# Designing a minibinder for a hydrogenase maturation protease

The target is a hydrogenase maturation protease from Eubacteriales.

Target sequence: MAVKCIGIGNRIMRDDGIGIRVIENLSPQLKHMGIEVILGETDTDYALSKIEDGDFLFIIDGTYFNVKPGTITLTPIDKSIEQHHQAYSQHQASLAYMIKTYGKTIEGFIIGIEVEEIDFSLELSNTLQRKLPHICEEVYQLIYKNIRGV

Starting binder: MRFADLTDEEARELARSYIEGEDVSDITVKVTDDYLVAYYRMDDGTVRWLTVYNDGAVIFFIMLPDD

Co-folded model of the target and the binder:
Amino acid sequence: MAVKCIGIGNRIMRDDGIGIRVIENLSPQLKHMGIEVILGETDTDYALSKIEDGDFLFIIDGTYFNVKPGTITLTPIDKSIEQHHQAYSQHQASLAYMIKTYGKTIEGFIIGIEVEEIDFSLELSNTLQRKLPHICEEVYQLIYKNIRGV
Amino acid sequence: MRFADLTDEEARELARSYIEGEDVSDITVKVTDDYLVAYYRMDDGTVRWLTVYNDGAVIFFIMLPDD
């Protein structure tokens, strides 16, 4: 069994890149913990190719729940796949669908970060840029806490 | 599952089962036929809530305090 952290999102679409920015910030700490870091970005086939039966996953993505920007969500993977994909990026929704369709047996969580602005830009919104250190710390603590049961 | 059939105490106990490892005494719960929402505030000013849907979907929300 391996623990893997997969970053999803489009880094050229402002806040849609938040999952990538978070996983890049945490990568040294995650690797030190023995967690494989996978930059899936918008390539769901590549991300799926890195997932094996028995893996424990953290999927990091932007969300569209229409709550306060920077709000973090935590969802067990088996509790999210069927009816709430609309609040996740299309890339994460496709990945979740493919995991289920190809019958992979995995456990883990989807960690979401609520977006504010989506448009062509390599820069996060001012709101997410200011919150980024606190977002990263909270995401790290969520990952740390939830691998204790693996 | 029909959440509206739960008493207030049953709804609070169900909500607590999802937030294991948290020492949270003051949980506000609202139930409808389709979902349960539980929210609470942490000592650091973080607001947390969860939504449990009758199809089994669960989402935890963590709203960080403003600085």

All structures and outcomes here come from computational prediction, and real binding may differ.

## The binder's fourth strand and its surroundings

Q: What happens when Ile59Thr and Ile62Phe are made together in the binder's fourth strand?

A: Predicted affinity holds steady, and the starting design remains the running best. Thr59 gives up the target's Phe65, stays against Thr73 and hydrogen bonds to Thr75. Phe62 keeps the target's Ile72 and Leu142 but leaves Glu138, which also loses its salt bridge to binder Arg48. Gains and losses may cancel.

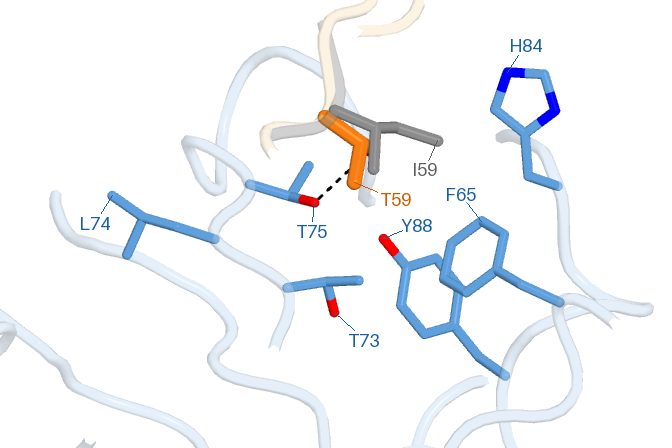
Ile59Thr near target Phe65, Thr73 and Thr75, with the old side chain gray, the new one orange and target residues blue. Here and below, any dashes link polar atoms that lie close in one sampled model; the description keeps to bonds found in a majority of the models.

Q: How does a mutant with Ala57Asn and Phe60Met, in the same strand, compare?

A: It is predicted to be about as stable a complex, so neither replacement is kept. Asn57 adds a hydrogen bond to target Gln83, where alanine only grazed Lys79 and His84. Met60 preserves the backbone hydrogen bond to target Leu74 but loses the packing that the ring provided.

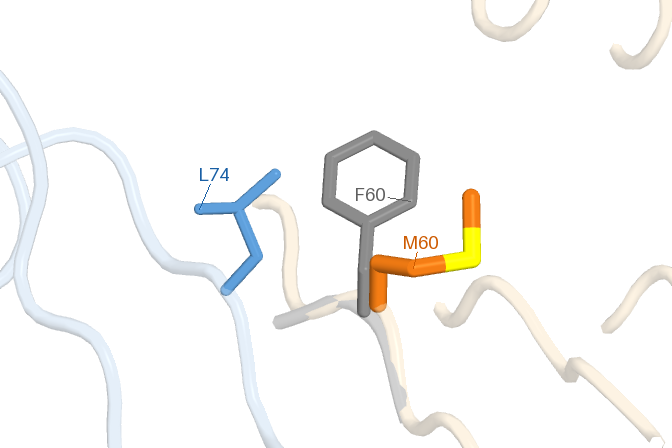
Phe60Met beside target Leu74.

Q: What follows from Arg48His in the third strand with Phe61Met in the fourth?

A: There is no appreciable change in predicted affinity, and the running best stands. His48 cannot reproduce arginine's salt bridge to target Glu138, which suggests that this bridge is dispensable here. Met61 covers the target's Phe65, Thr71 and Thr73 just as phenylalanine did, so a flexible nonpolar chain seems able to stand in for the ring.

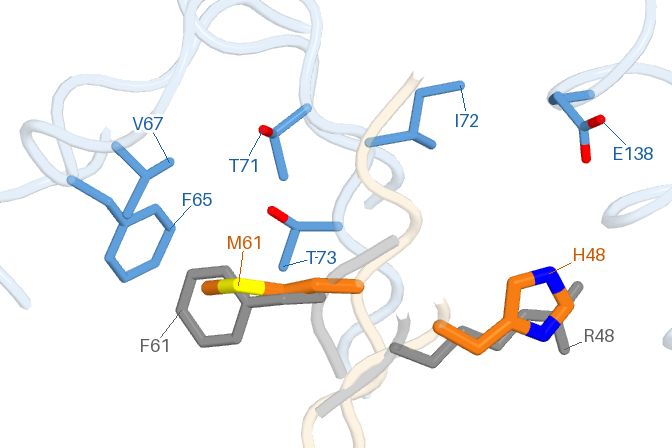
Phe61Met and Arg48His with target Phe65, Thr71, Thr73 and Glu138.

Q: What does Ile62Phe do alone?

A: It leaves predicted affinity about level and is not kept. As before, Phe62 retains the backbone hydrogen bond to target Ile72 and lies against Ile72 and Leu142, while Glu138 loses touch with binder positions 62 and 48. This site appears to accept a larger nonpolar group without rewarding it. The similar result with and without Ile59Thr implies that threonine is roughly neutral too.

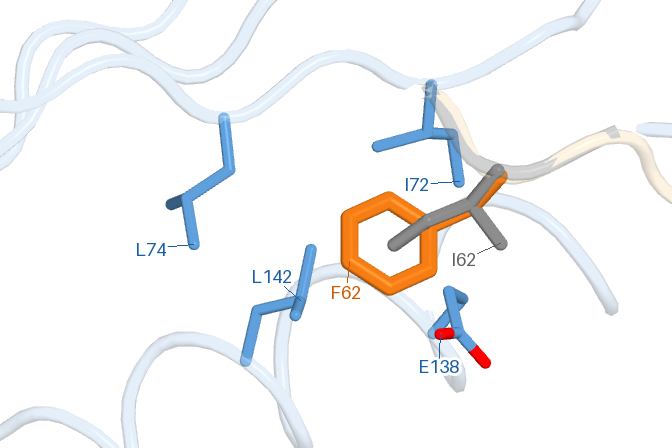
Ile62Phe among target Ile72, Leu74, Glu138 and Leu142.

Q: How does the complex respond to Ile59Met with Phe61Asp?

A: The pair is predicted to destabilize it and is dropped. The mutant has no reliable placement on the target, so its contacts cannot be read. Both original side chains rested on the target's Phe65 and Thr73. Burying aspartate's charge there is a plausible cost, though Met59 may contribute.

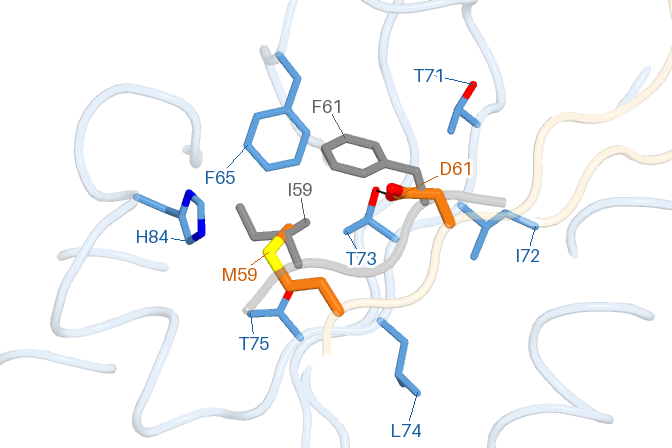
Ile59Met and Phe61Asp near target Phe65, Thr71 and Thr73.

Q: What is the effect of Glu20Asp, in a binder loop?

A: Predicted affinity hardly moves, and the starting design stays in place. Neither residue makes a lasting contact with the target, and the replacement shortens the side chain while preserving its charge.

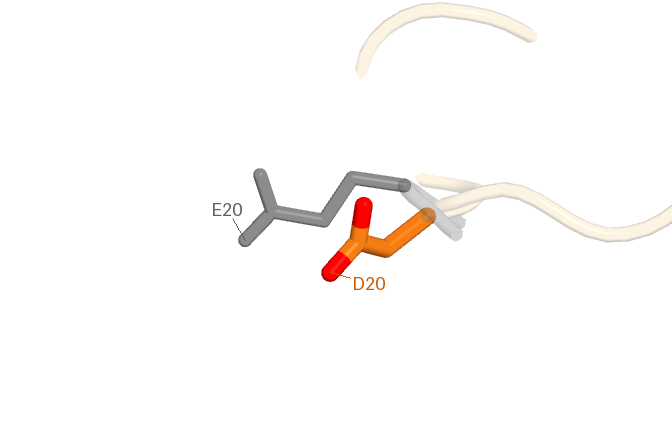
Glu20Asp, with no target residue close enough to draw.

## The fourth strand and the C-terminal loop

Q: What comes of Phe61Leu together with Leu64Tyr, in the loop after the strand?

A: Predicted affinity falls sharply, and the mutant is discarded. Its binding position is too uncertain to interpret. Leu64 sat between the target's Ile72 and the helix bearing His134, Ile135 and Glu138, where tyrosine may be too bulky. Alternatively, branched Leu61 may fit less well than phenylalanine or methionine.

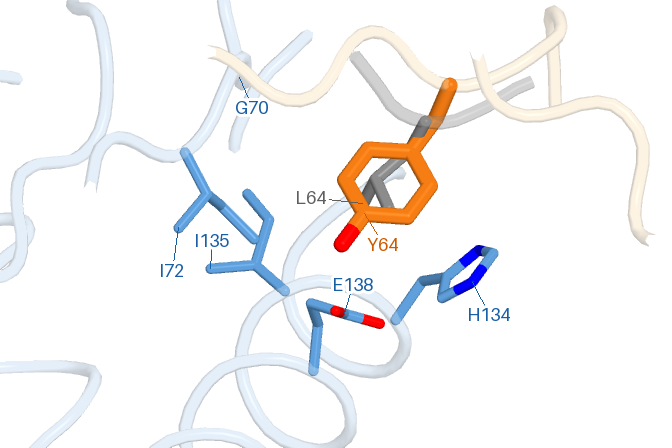
Leu64Tyr laid onto the earlier design's pose, near target Ile72, His134, Ile135 and Glu138.

Q: How does Ala57Gly fare in combination with Leu64Ile?

A: Predicted affinity rises, making this mutant the running best. Ile64 keeps the target's Ile72, His134 and Glu138, trades Ile135 for Lys131, and forms a backbone hydrogen bond to that lysine. Gly57, like alanine, has only a glancing contact with target Lys79. The visible change is mostly at 64, but glycine's backbone freedom could matter too.

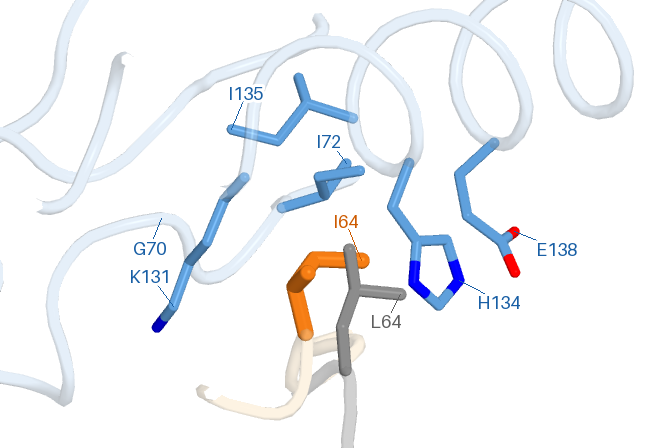
Leu64Ile among target Ile72, Lys131, His134, Ile135 and Glu138.

Q: With those in place, what do Phe60Trp and Met63Pro do?

A: Together they are predicted to stabilize the complex, and both are carried forward. In the previous running best, Phe60 offered only its backbone hydrogen bond to target Leu74. Tryptophan keeps that bond and spreads its larger ring over Leu74 and Pro76. Pro63 gives up methionine's contact with target Lys68 but may stiffen the end of the strand. Binder Val58, Phe61 and Ile62 also gain contact with target Pro76, Val67 and Ile72, respectively. Either replacement could be responsible for the gain.

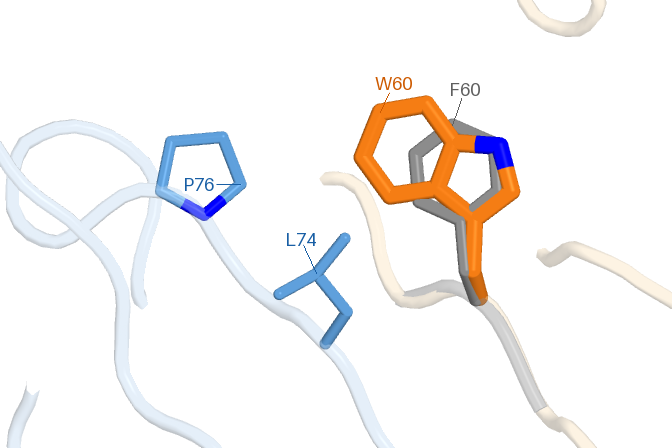
Phe60Trp beside target Leu74 and Pro76.

Q: What results from Phe61Arg with Ile62Leu?

A: A large fall in predicted affinity rules this mutant out, and no trustworthy arrangement of the complex emerges. Phe61 covered the target's Phe65, Val67, Thr71 and Thr73, an uncharged patch that probably suits arginine poorly. Leu62 is the milder chemical change, but its effect cannot be separated.

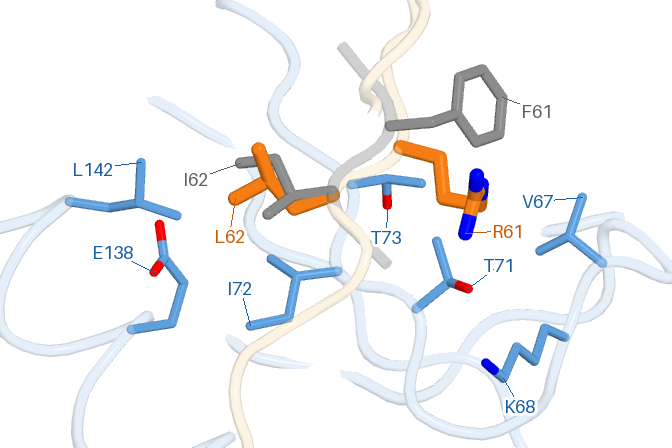
Phe61Arg and Ile62Leu laid onto the earlier design's pose, near target Val67, Thr71, Ile72, Thr73 and Leu142.

Q: And if Phe61Arg is paired with Asp66Arg, in the C-terminal loop?

A: This pair is predicted to destabilize the complex severely and is rejected, again without a dependable pose. Asp66 formed salt bridges with the target's Lys68 and Lys131, which would be expected to repel arginine. Arg61 is common to this mutant and the previous one, making it a likely culprit, although it is never tested alone.

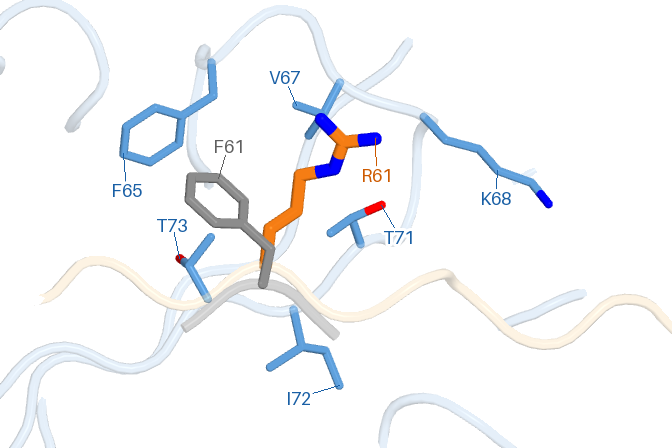
Phe61Arg laid onto the earlier design's pose, near target Phe65, Val67, Thr71 and Thr73.

Q: What happens when Ile64Gly removes that loop position's side chain?

A: Predicted affinity is essentially unchanged, and the running best keeps Ile64. Glycine loses the contacts with target Ile72, Lys131, His134 and Glu138, and binder Asp66 loses its bridge to Lys131. However, the Gly64 backbone hydrogen bonds to target Lys68, and binder Pro65 settles against His134. The loop seems able to compensate, which cautions against crediting the earlier gain to isoleucine's packing.

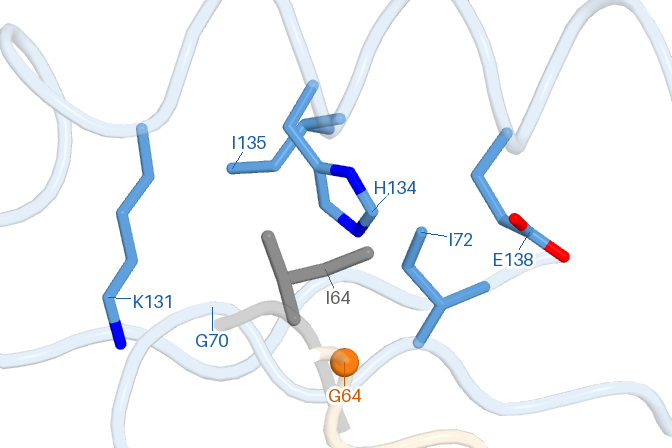
Ile64Gly near target Ile72, Lys131, His134 and Glu138.

Q: How do Ile59Phe in the strand and Pro65Thr in the loop perform?

A: Predicted affinity falls steeply, so both are set aside. The prediction cannot place this binder with any certainty. Ile59 fitted against the target's Phe65, Thr73 and Ile81, where a rigid ring may lack room. Binder Pro65 only brushed target Lys131 and His134, but losing it could loosen the loop.

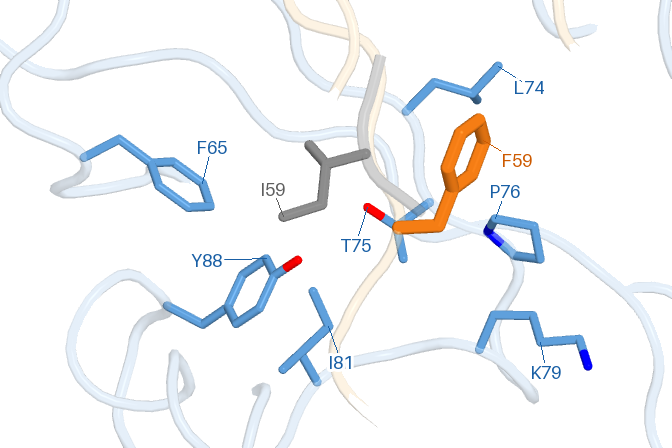
Ile59Phe laid onto the earlier design's pose, near target Phe65, Thr75, Ile81 and Tyr88.

## Across the binder's sheet

Q: What do Lys30Glu in the first strand and Thr51Glu in the third do?

A: They are predicted to stabilize the complex, and the mutant becomes the running best. Neither position touches the target consistently before or after, so contacts do not explain the result. The added negative charge might act at a distance or alter the binder's own sheet.

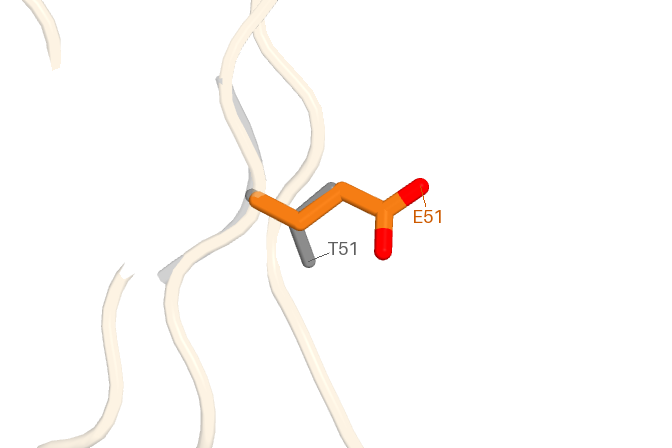
Thr51Glu, with no target residue near enough to be shown.

Q: What is the outcome of Ile59Asn with Ile62Val?

A: Predicted affinity falls, and both isoleucines stay. Asn59 hydrogen bonds to the target's Thr75 and Tyr88 but abandons Phe65 and Thr73. The shorter Val62 keeps its backbone bond to target Ile72 and its contact with Glu138, yet no longer nestles against Ile72 or Leu142. Binder Phe61 also loses target Val67. The new polar bonds apparently cannot repay so much lost nonpolar contact.

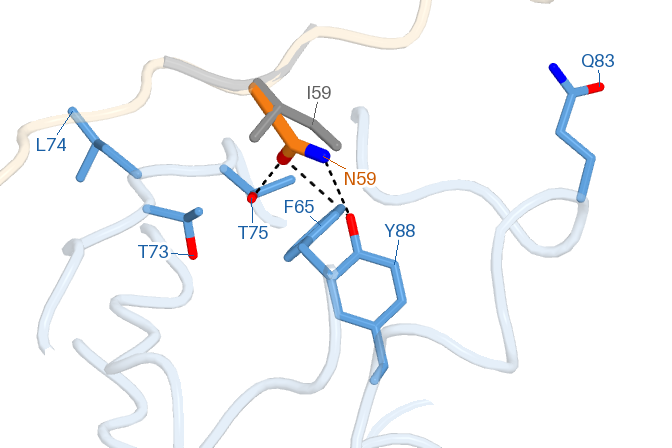
Ile59Asn near target Phe65, Thr73, Thr75 and Tyr88.

Q: How does the binder fare with Gly56Tyr and Val58Leu, at the start of the fourth strand?

A: The combination is predicted to destabilize the complex and is not retained. Leu58 keeps valine's contact with target Pro76 and adds packing and a backbone hydrogen bond with Lys79, while Tyr56 merely skims Lys79, as glycine did. These contacts do not account for the loss. Position 56 may need backbone angles that glycine adopts more easily.

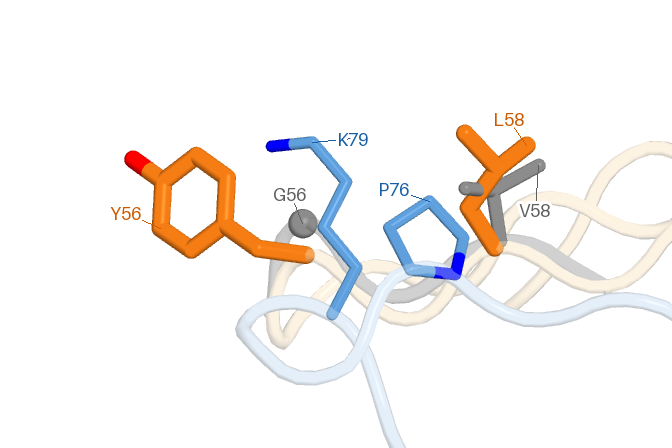
Val58Leu and Gly56Tyr beside target Pro76 and Lys79.

Q: What does Val58Ile do by itself?

A: Predicted affinity rises, and Ile58 joins the running best. It stays against target Pro76, gains the same Lys79 contacts as leucine, and adds a backbone hydrogen bond to Thr75. Nearby, binder Glu51 and Tyr53 now hydrogen bond to target His85, and binder Asp55 to Gln83. Isoleucine extends valine's reach while keeping the beta branching that favors strands, which may help seat this end of the sheet.

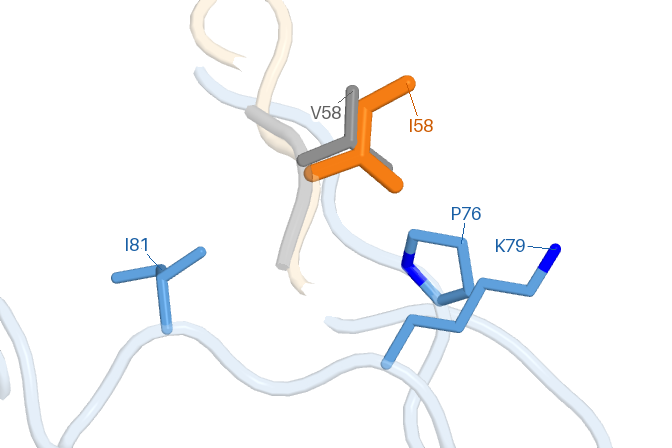
Val58Ile beside target Pro76, Lys79 and Ile81.

Q: What follows from Arg48Ala with Trp60Phe?

A: Predicted affinity falls, so Arg48 and Trp60 remain. Ala48 loses the salt bridge to target Glu138. Phe60 holds on to target Leu74 but no longer reaches Pro76, and hydrogen bonds from binder Glu51 and Asp55 to the target's Gln83, His84 and His85 disappear. Earlier mutants lost the salt bridge at little cost, so the smaller ring is the likelier cause, though it is not isolated.

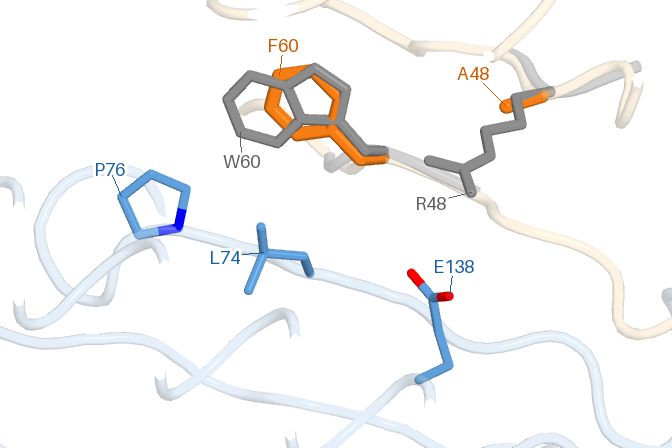
Trp60Phe and Arg48Ala with target Leu74, Pro76 and Glu138.

## What the target asks of a binder

The overall best design carries Lys30Glu, Thr51Glu, Ala57Gly, Val58Ile, Phe60Trp, Met63Pro and Leu64Ile. Its predicted affinity is far above that of the starting design, and its interface is modelled with confidence.

Final binder: MRFADLTDEEARELARSYIEGEDVSDITVEVTDDYLVAYYRMDDGTVRWLEVYNDGGIIWFIPIPDD

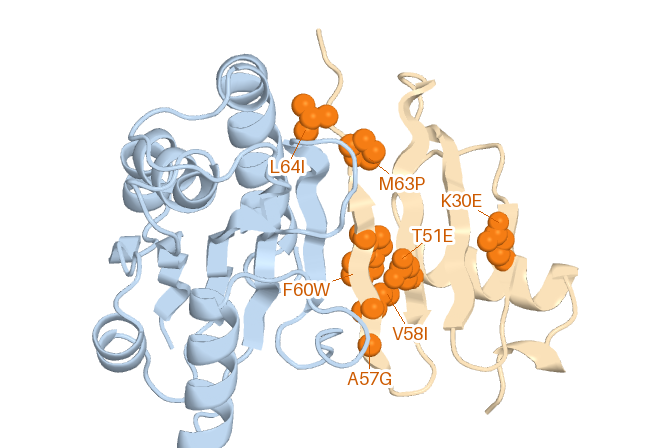
The whole final complex, with the target pale blue, the binder pale orange and side chains that differ from the start as orange spheres.

The predictions favor a binder strand, residues 58 to 62, whose backbone pairs with the target's Ile72 and Leu74 and whose side chains are nonpolar. Isoleucine suits 58, against target Pro76 and Lys79, and tryptophan suits 60, spanning Leu74 and Pro76. Position 59 does well with isoleucine and tolerates the similarly branched threonine. Position 61 takes phenylalanine or methionine over the target's Phe65 patch, while 62 takes isoleucine or phenylalanine, both large enough to reach Leu142.

Around this strand, the best predicted design sets Asp66 between the target's Lys68 and Lys131, and offers Glu51, Tyr53 and Asp55 to the target loop bearing Gln83, His84 and His85. Gly57, Pro63 and Glu30 arrive in favorable pairs, so their individual worth is unknown. The side chain at 64 and the Arg48 salt bridge appear more negotiable.

The predictions most consistently disfavor charge at binder position 61. On weaker evidence, also from paired replacements, they argue against aromatic rings at 56, 59 or 64, arginine at 66, and giving up nonpolar contact at 59 and 62 together.